# Side-chain swaps in a minibinder for Elongator complex protein 5

The target is Elongator complex protein 5 from Agaricomycetes.

Target sequence: MSSLSYLINSPNNPKAHQPLILLQSTKAQTCLPVLRSLIKPAKPPSQTLLFCFLYPPSTLTDTDFQKLDVSDNGLKIFDYTASIPGYDDQWSDHTESILSTVESAPPGTLNVIIDSLDTLASDISSTQKAYKFVRRLLTLVTARQHPSSLIAHLLPCPLLPPLTQTSLSPALLHAIAHAPALLSHIATAYMTPPPPAGPPEKFWGVFIPIAERSYESERLIFGPDGEGSSGGAWAGNGSGSGSRSGKADMREMVVEVLVRGKGDGRKRAVERTLEGWRGQCPCELEALESLKSVMLRKRVEQAAPDPTQNVSFKLSLTPSQEKSRAQVPLPYAHEGQASNTTSSSSTPATILYDPDSADDLDDDDPDEDLNI

Starting binder: SDKEESRKLFESIIDPSLSDEEKYDKLSEFKKKYPGSSIAKRVATFLVQDILANRGSIPLAAATISDFLF

Predicted complex (target, then binder):
């Protein structure tokens, strides 16, 4: 069973339980479908608490759940999306209220879900305070007698690298959304198809540095050649080439999953995998329509190793990527520290989410698309 | 008063009766009127993520990124 299937279908299994789950989106691909799949009413006395700072709850929950009395169905929703500093005269920092709510929650399994931790960090204008809040919240969650989880969704921001460190949580599941076009690009331009179609060690050596440069995925999706893929070979591109290619909600993505073992006696090695996502369910990479051609073993065999082509991997590395690769043995290995920070300000020609300022709330992007 | 209109913009953007294009247009009108407001960036972040999650227009997501997040 894949890590995402375990996460969705067996969240309370003690052997697979993760106290901290990070769902990372980018401007090129979103983890919101994974987040939505985790927002479910718990069976009493267990509870799910949803705290929304950016995404209105109606966009994150099933219509059926929206019509139910949430207090009776094991899902409590706290909508703070209208509570914006500088725009709400009665704005207050919600972190102490959240901690109090979690501390006083009934016994049983508790799943605490935060829709946009980067928005929260920006609203309180302090990465340090946001990290302290997460540490306190995770302490309350892990202290519960029944396996409980903190699930946080975020875009790349300064808070992300500290959240991946073992000092915060020895056990971690970190899911990162990627556009399928990134894998197609690596398979064709670098002659390096993903496992099982190609060798894993070679693939990861090419994938990790390229994936850390967010502008590569943005160029592949939003650049001139990415817009409205023109070929039948692109029929199922991750950018919605046919919008409704005969099936509702068949948006595809690739999810990079980093699993750091639980601390239960035998610490397992860090595991890094790529899993498919189609519609509302995890799947094998081979099941993605947008990757069908690059996952064929015939393509791997025809793309016989070319030492010159493999050398291009070294040409695509930068000094910061080399530092990130040097730390790959740990799940925190610069996934949130080096690459996302670098990409947040680096490419003026590409479209970037830029959370590099703690006080960016009243700034409508004076750098990029508005003359000052 | 710009705070009151900012709240109204956010509430209108989450209105399910509006198309993504209509939401983009309201966001564009708001930014022209209040170019220094950080609300436009927050709303644009939501809109892009919602478009990506719901098989929305990729060209519209690109325009939203370029105009408000770039």
């Amino acid at each position: 069973m894949s890590s995402l299937s375990y996460l969705i279908n067996s969240p309370n299994n003690p052997k697979a339980h993760q106290p901290l789950i990070l769902l990372q989106s980018t401007k090129a691909q979103t983890c919101l479908p994974v987040l939505r799949s985790l927002i479910k009413p718990a069976k009493p006395p267990s509870q799910t608490l949803l705290f929304c700072f950016l995404y209105p709850p109606s966009t994150l929950t099933d219509t059926d759940f929206q019509k139910l009395d949430v207090s009776d169905n094991g899902l409590k929703i706290f909508d703070y999306t209208a509570s914006i500093p500088g725009y709400d005269d009665q704005w207050s920092d919600h972190t102490e209220s959240i901690l109090s709510t979690v501390e006083s929650a009934p016994p049983g399994t508790l799943n605490v879900i935060i829709d946009s931790l980067d928005t929260l960090a920006s609203d309180i204008s302090s990465t340090q305070k946001a990290y302290k809040f997460v540490r306190r919240l995770l302490t309350l969650v892990t202290a519960r007698q029944h396996p409980s989880s903190l699930i946080a969704h975020l875009l790349p921001c300064p808070l992300l690298p500290p959240l991946t460190q073992t000092s915060l949580s020895p056990a971690l599941l970190h899911a990162i959304a990627h556009a399928p076009a990134l894998l197609s690009h690596i398979a064709t331009a670098y002659m390096t198809p993903p496992p099982p179609a190609g060798p894993p060690e070679k693939f990861w050596g090419v994938f990790i540095p390229i994936a850390e440069r967010s502008y590569e995925s943005e160029r592949l999706i939003f650049g001139p050649d990415g817009e409205g893929s023109s070929g039948g070979a692109w029929a199922g591109n991750g950018s919605g080439s046919g919008s409704r290619s005969g099936k509702a909600d068949m948006r595809e993505m690739v999810v990079e999953v980093l699993v750091r073992g639980k601390g239960d006696g035998r610490k397992r090695a860090v595991e890094r995998t790529l899993e498919g996502w189609r519609g509302q369910c995890p799947c094998e990479l081979e099941a993605l329509e947008s990757l069908k051609s690059v996952m064929l073993r015939k393509r791997v065999e025809q793309a016989a190793p070319d030492p010159t082509q493999n050398v291009s991997f070294k040409l695509s590395l930068t000094p910061s990527q080399e530092k990130s690769r040097a730390q790959v043995p740990l799940p925190y290995a610069h996934e949130g520290q080096a690459s996302n920070t670098t990409s947040s300000s680096s490419t003026p020609a590409t479209i970037l989410y830029d959370p590099d300022s703690a006080d960016d709330l009243d700034d409508d992007d004076p750098d990029e698309d508005l003359n000052i | 008063s710009d705070k009151e209109e900012s709240r109204k913009l956010f509430e209108s953007i989450i209105d399910p009766s509006l198309s993504d294009e209509e939401k983009y247009d309201k966001l564009s009108e708001f930014k022209k009127k209040y170019p220094g407001s950080s609300i436009a960036k927050r709303v644009a972040t939501f809109l892009v993520q919602d478009i990506l999650a719901n098989r929305g227009s990729i060209p519209l997501a690109a325009a939203t990124i370029s105009d408000f997040l770039f």

All structures and binding effects here are computed, and none has been measured.

## K31R, R42M and F70W

Per the model, these swaps probably lower affinity sharply, so the starting binder remains the reference. In it, Arg42 on the third helix forms a salt bridge with target Asp123 and rests against target Leu54 and Ile84, while Lys31 and Phe70 make no lasting contact. Methionine cannot supply that charge, making R42M the natural suspect, but the mutant has no reliable pose to check.

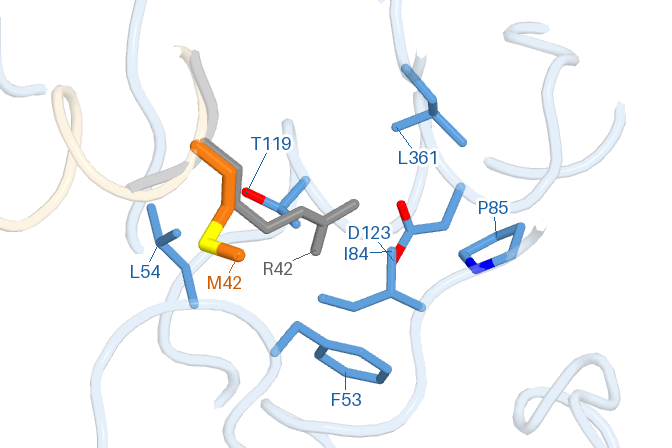
R42M, overlaid on the earlier pose near target Leu54, Ile84 and Asp123, with the old side chain gray, the new one orange and target residues blue. The close-ups each come from a single predicted structure, whose polar contacts are dashed; some don't hold up in repeat predictions, and the text doesn't count them.

## K31R, P35D and Q49H

Edited this way, the binder is predicted to bind much less strongly. Gln49, on the third helix, hydrogen-bonds to target Ser25, Thr30 and the Thr26 backbone. Histidine keeps only the Thr30 bond, though it also touches target Tyr55 and Leu155. Binder positions 31 and 35 stay off the interface, so the likeliest explanation is that a ring cannot reproduce the bonding of glutamine's flexible amide.

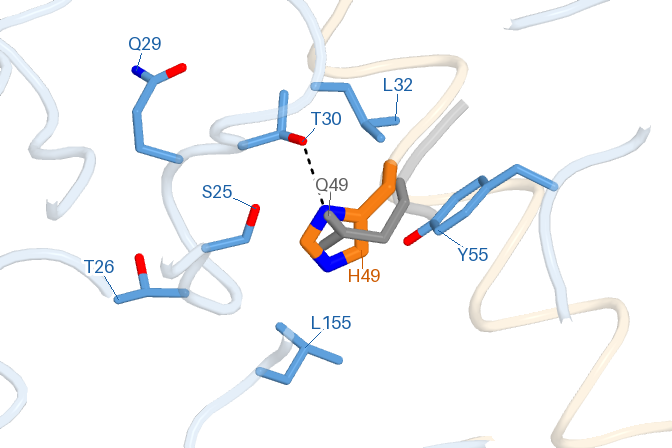
Q49H beside target Ser25, Thr26, Thr30 and Tyr55.

## A61K, D67A and F68Y

The computed verdict on this mutant is detrimental. All the swaps are on the fourth helix, where only Ala61 touches the target, at Phe222. Lysine loses that contact, the binder shifts, and its Leu52 and Arg55 lose interactions with target Arg251. A long, charged side chain may be a poor substitute for a methyl group against an aromatic ring.

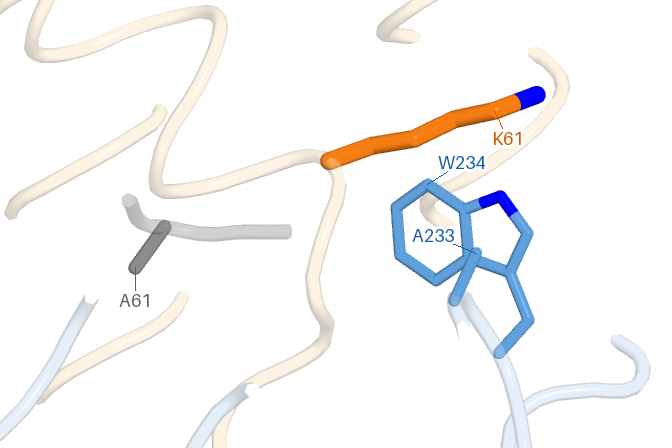
A61K, with the old binder overlaid on the new pose, near target Ala233 and Trp234.

## I39F, N54I and D67R

This combination probably impairs recognition severely, according to the model. On the third helix, Phe39 keeps isoleucine's contacts with target Ile84 and Tyr87. Ile54, however, cannot make asparagine's hydrogen bond to target Arg36 and lies against target Arg244 instead. Binder position 67 stays out of contact. The missing bond is a plausible cause, although the whole pose also moves.

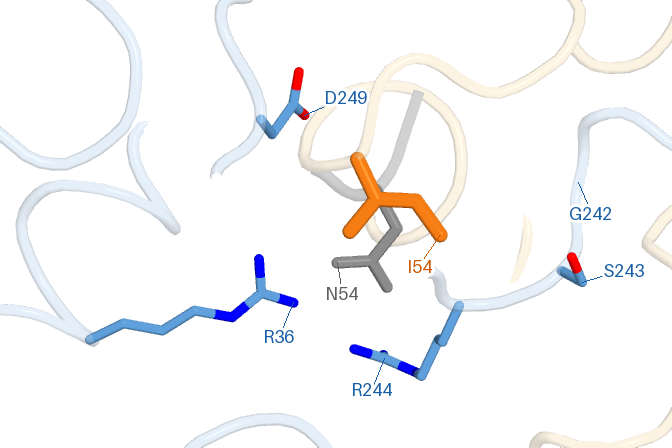
N54I near target Arg36 and Arg244.

## I14K, P59E and A62G

Per the model, these swaps probably boost affinity, and this mutant becomes the reference. Lys14, on the first helix, keeps isoleucine's contact with target Pro56 and adds a salt bridge to target Asp79. Lysine suits such a spot, with a hydrocarbon stem for packing and a charged tip.

On the fourth helix, Glu59 reaches target Gly228, where proline had no steady partner, and Gly62 only grazes target Phe222, which alanine lay against. The binder also resettles, so no single swap can take the credit.

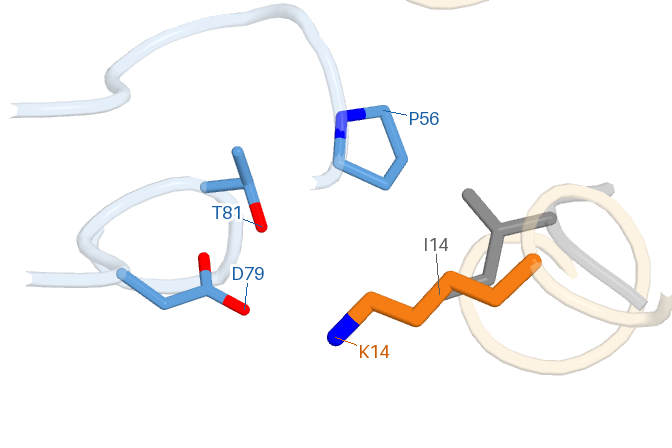
I14K with target Pro56, Asp79 and Thr81.

## F10H, Q49N and E59P

With these swaps, the binder is expected to bind far more weakly than the new reference. Asparagine has glutamine's amide on a shorter stem, and Asn49 bonds to target Thr30 while missing Ser25 and Thr26, which suggests that reach matters. On the first helix, His10 keeps the contact with target Ile84 and gains a bond to the target's Thr81 backbone. Pro59 largely gives up target Gly228, and the pose shifts.

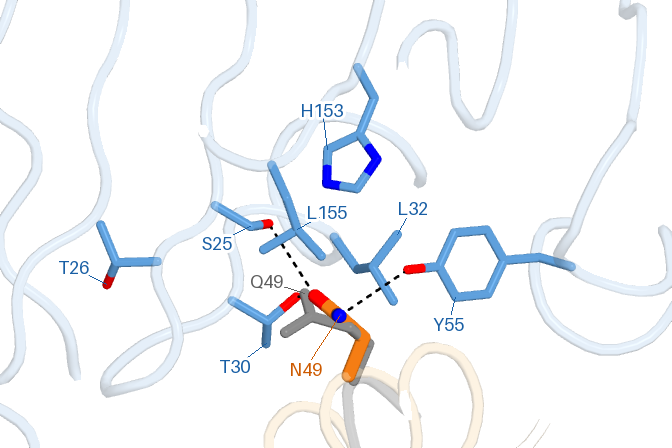
Q49N near target Ser25, Thr26 and Thr30.

## L52I, S57H and G62P

The predicted verdict here is strongly detrimental. Leu52, on the third helix, lies across target Ala28, Gln29 and Thr30, and isoleucine loses Ala28. In the binder's following loop, His57 drops serine's faint contact with target Lys247. Pro62 meets target Phe222 and Gly228, but the binder shifts and its Ile58 loses both. Proline lacks a backbone NH, so it may also strain the fourth helix.

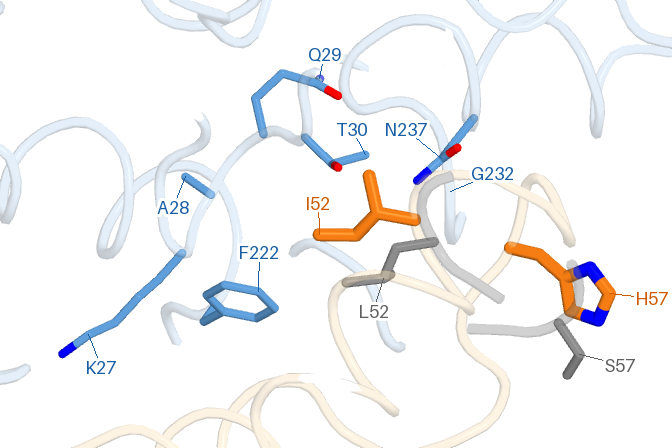
L52I and S57H, with target Ala28, Gln29, Thr30 and Phe222 among the residues drawn.

## D2E, R55G and I58L

Per the model, this set probably enhances recognition, and it is carried forward as the reference. Asp2, on the first helix, merely brushes target Tyr87, while the longer glutamate lies against it and forms a hydrogen bond.

Gly55 gives up arginine's loop contacts with target Asp249 and Arg251. Removing a positive charge near the target's arginines could help, as could glycine's flexibility. Leu58, on the fourth helix, keeps target Ile221 and trades Phe222, Gly228 and Gly246 for Glu227. Binder Tyr24 also picks up target Trp234. Which change drives the gain is unresolved.

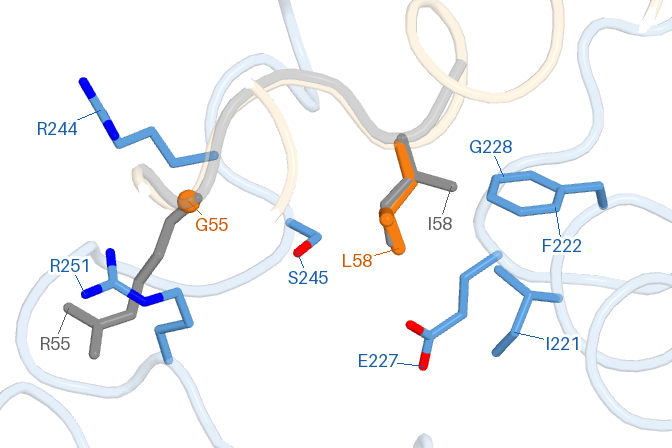
I58L and R55G near target Ile221, Phe222, Glu227 and Arg251.

## Y24W, F46I and G62M

The model suggests that these swaps lower affinity. Phe46, on the third helix, covers target Leu54, Tyr55, Pro56 and Thr59, and the smaller isoleucine misses Thr59. Met62 gains contact with target Phe222, but Trp24 on the second helix loses target Trp234, as do binder Leu60 and Ala63. Poorer coverage of either patch could contribute.

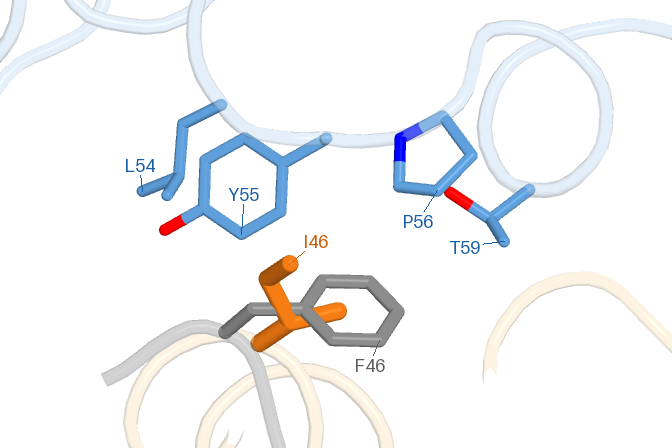
F46I against target Leu54, Tyr55, Pro56 and Thr59.

## F10W, I39M and K41R

Edited like this, the binder is predicted to bind about as strongly, so the reference stays. Trp10 exchanges phenylalanine's contact with target Ile84 for Leu54 and Thr81, hydrogen-bonding to the latter's backbone. Met39 retains target Ile84 and Tyr87 and adds a backbone bond to Tyr87. Binder position 41 stays clear. Contacts with target Trp234 are lost, so gains and losses may cancel.

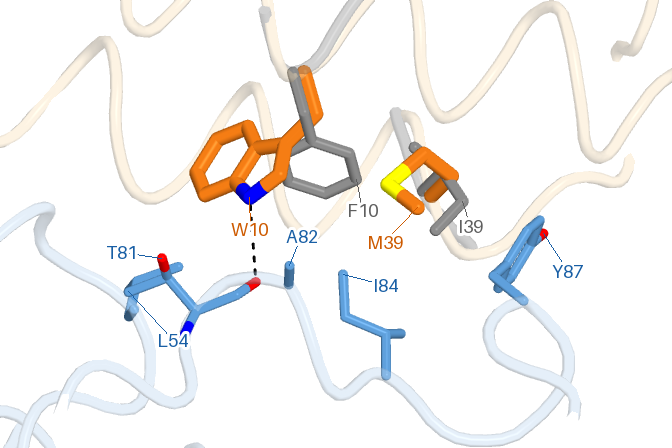
F10W and I39M near target Leu54, Thr81, Ile84 and Tyr87.

## F46Y, D50Y and A61H

This mutant is computed to be highly detrimental. Tyr46 keeps phenylalanine's partners. Tyr50, a turn along the third helix, replaces aspartate's salt bridge to target Arg36 with packing against target Thr59. His61 loses target Phe222, as lysine did earlier. The lost charge pair and the extra bulk at binder position 61 are both reasonable suspects.

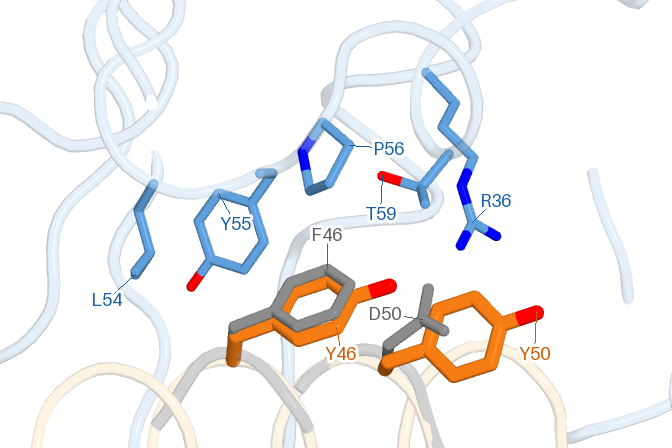
F46Y and D50Y near target Arg36, Tyr55 and Thr59.

## G36H, I39M and K41R

Per the model, these swaps probably leave recognition intact, and none is kept. Binder positions 36 and 41 make no steady contact before or after. Met39 sits against target Ile84 and Tyr87 just as isoleucine does, so this patch seems to accept either aliphatic shape.

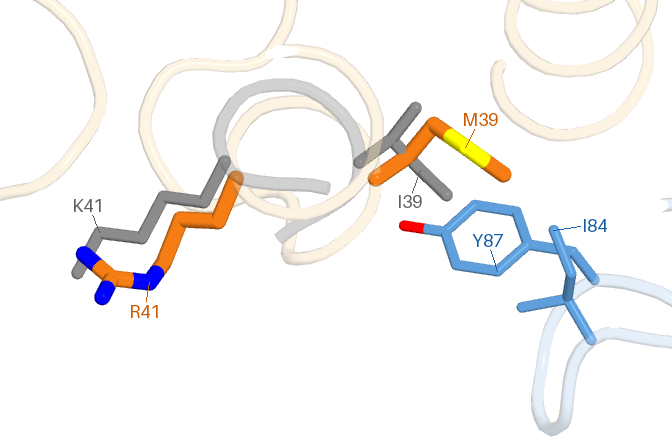
I39M and K41R with target Ile84 and Tyr87.

## F10W, S37A and K41R

Modelled affinity is essentially unaltered by these swaps, and the reference stands. Trp10 again reaches target Leu54 and Thr81, and Arg41 again has no partner. Ala37, in a binder loop, loses serine's hydrogen bond to target Tyr87, but the backbone of binder Ser38 and Ile39 now bonds to that tyrosine, perhaps compensating.

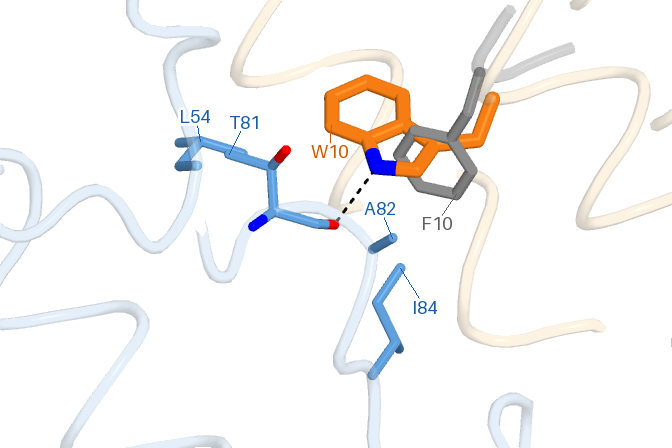
F10W among target Leu54, Thr81, Ala82 and Ile84.

## K31Y, G36H and I65V

With these swaps, the binder is expected to hold on about as well, and the reference is unchanged. Binder positions 31 and 36 remain off the interface. Val65, on the fourth helix, is smaller than isoleucine but still meets target Lys27 and Phe222. Contacts with target Trp234 disappear again, suggesting that they are not decisive.

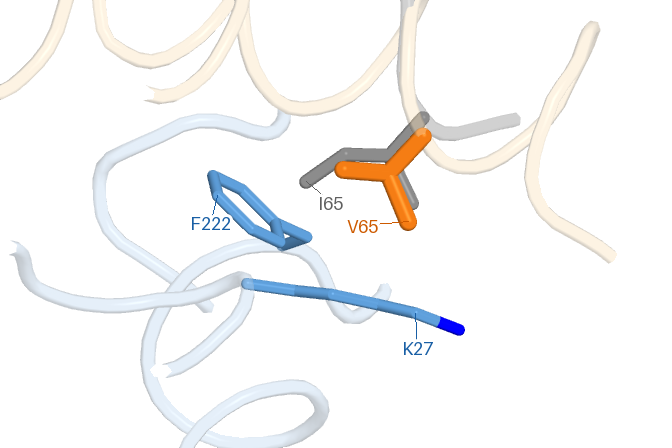
I65V beside target Lys27 and Phe222.

## Q49L, L58P and G62I

The computed verdict is a large loss. Leucine has no polar side-chain atoms, and Leu49 loses all of glutamine's hydrogen bonds and its contact with target Tyr55. Pro58 leaves target Ile221 and Glu227, while Ile62 touches target Phe222. The binder shifts, and its Leu52 comes off target Gln29 and Thr30. Losing Gln49 probably matters, though the other swaps may add to the damage.

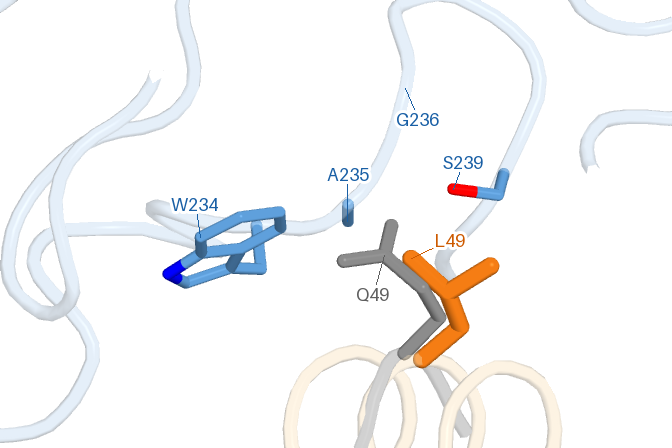
Q49L, with the old binder overlaid on the new pose, near target Trp234, Ala235 and Gly236.

## What this target wants from a binder

The best design carries D2E, I14K, R55G, I58L, P59E and A62G. It is predicted to bind better than the start, with a confidently modelled interface.

Final binder: SEKEESRKLFESIKDPSLSDEEKYDKLSEFKKKYPGSSIAKRVATFLVQDILANGGSLELAGATISDFLF

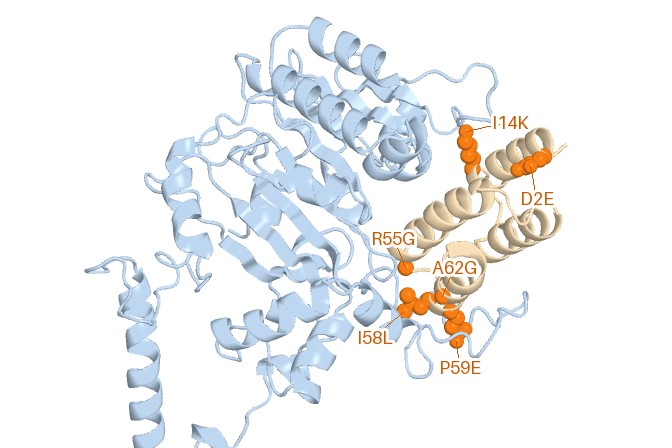
The final complex, with the target pale blue, the binder pale orange and side chains that differ from the start as orange spheres.

Because swaps come in groups, lessons about single positions are inferences. The predictions favor keeping the polar anchors of the binder's third helix. Gln49 has the best support, since every mutant replacing it fares far worse, apparently for want of an amide long enough to reach target Ser25, Thr26 and Thr30. Binder Arg42 pairs with target Asp123, and binder Asp50 and Asn54 engage target Arg36. Between these anchors, Phe46 and Leu52 provide hydrophobic packing.

On the first helix, the predictions favor Glu2 beside target Tyr87 and Lys14 beside target Pro56, although the latter's salt bridge does not persist in the final model. On the fourth, they favor Leu58 at target Ile221, Glu59 at target Gly228, and small residues at 61 and 62 near target Phe222.

There appears to be room for Phe or Trp at binder position 10, Ile or Met at 39, and Ile or Val at 65. The changes to avoid, on these predictions, are replacing the polar anchors, adding bulk at 61 or 62, and putting proline into the fourth helix.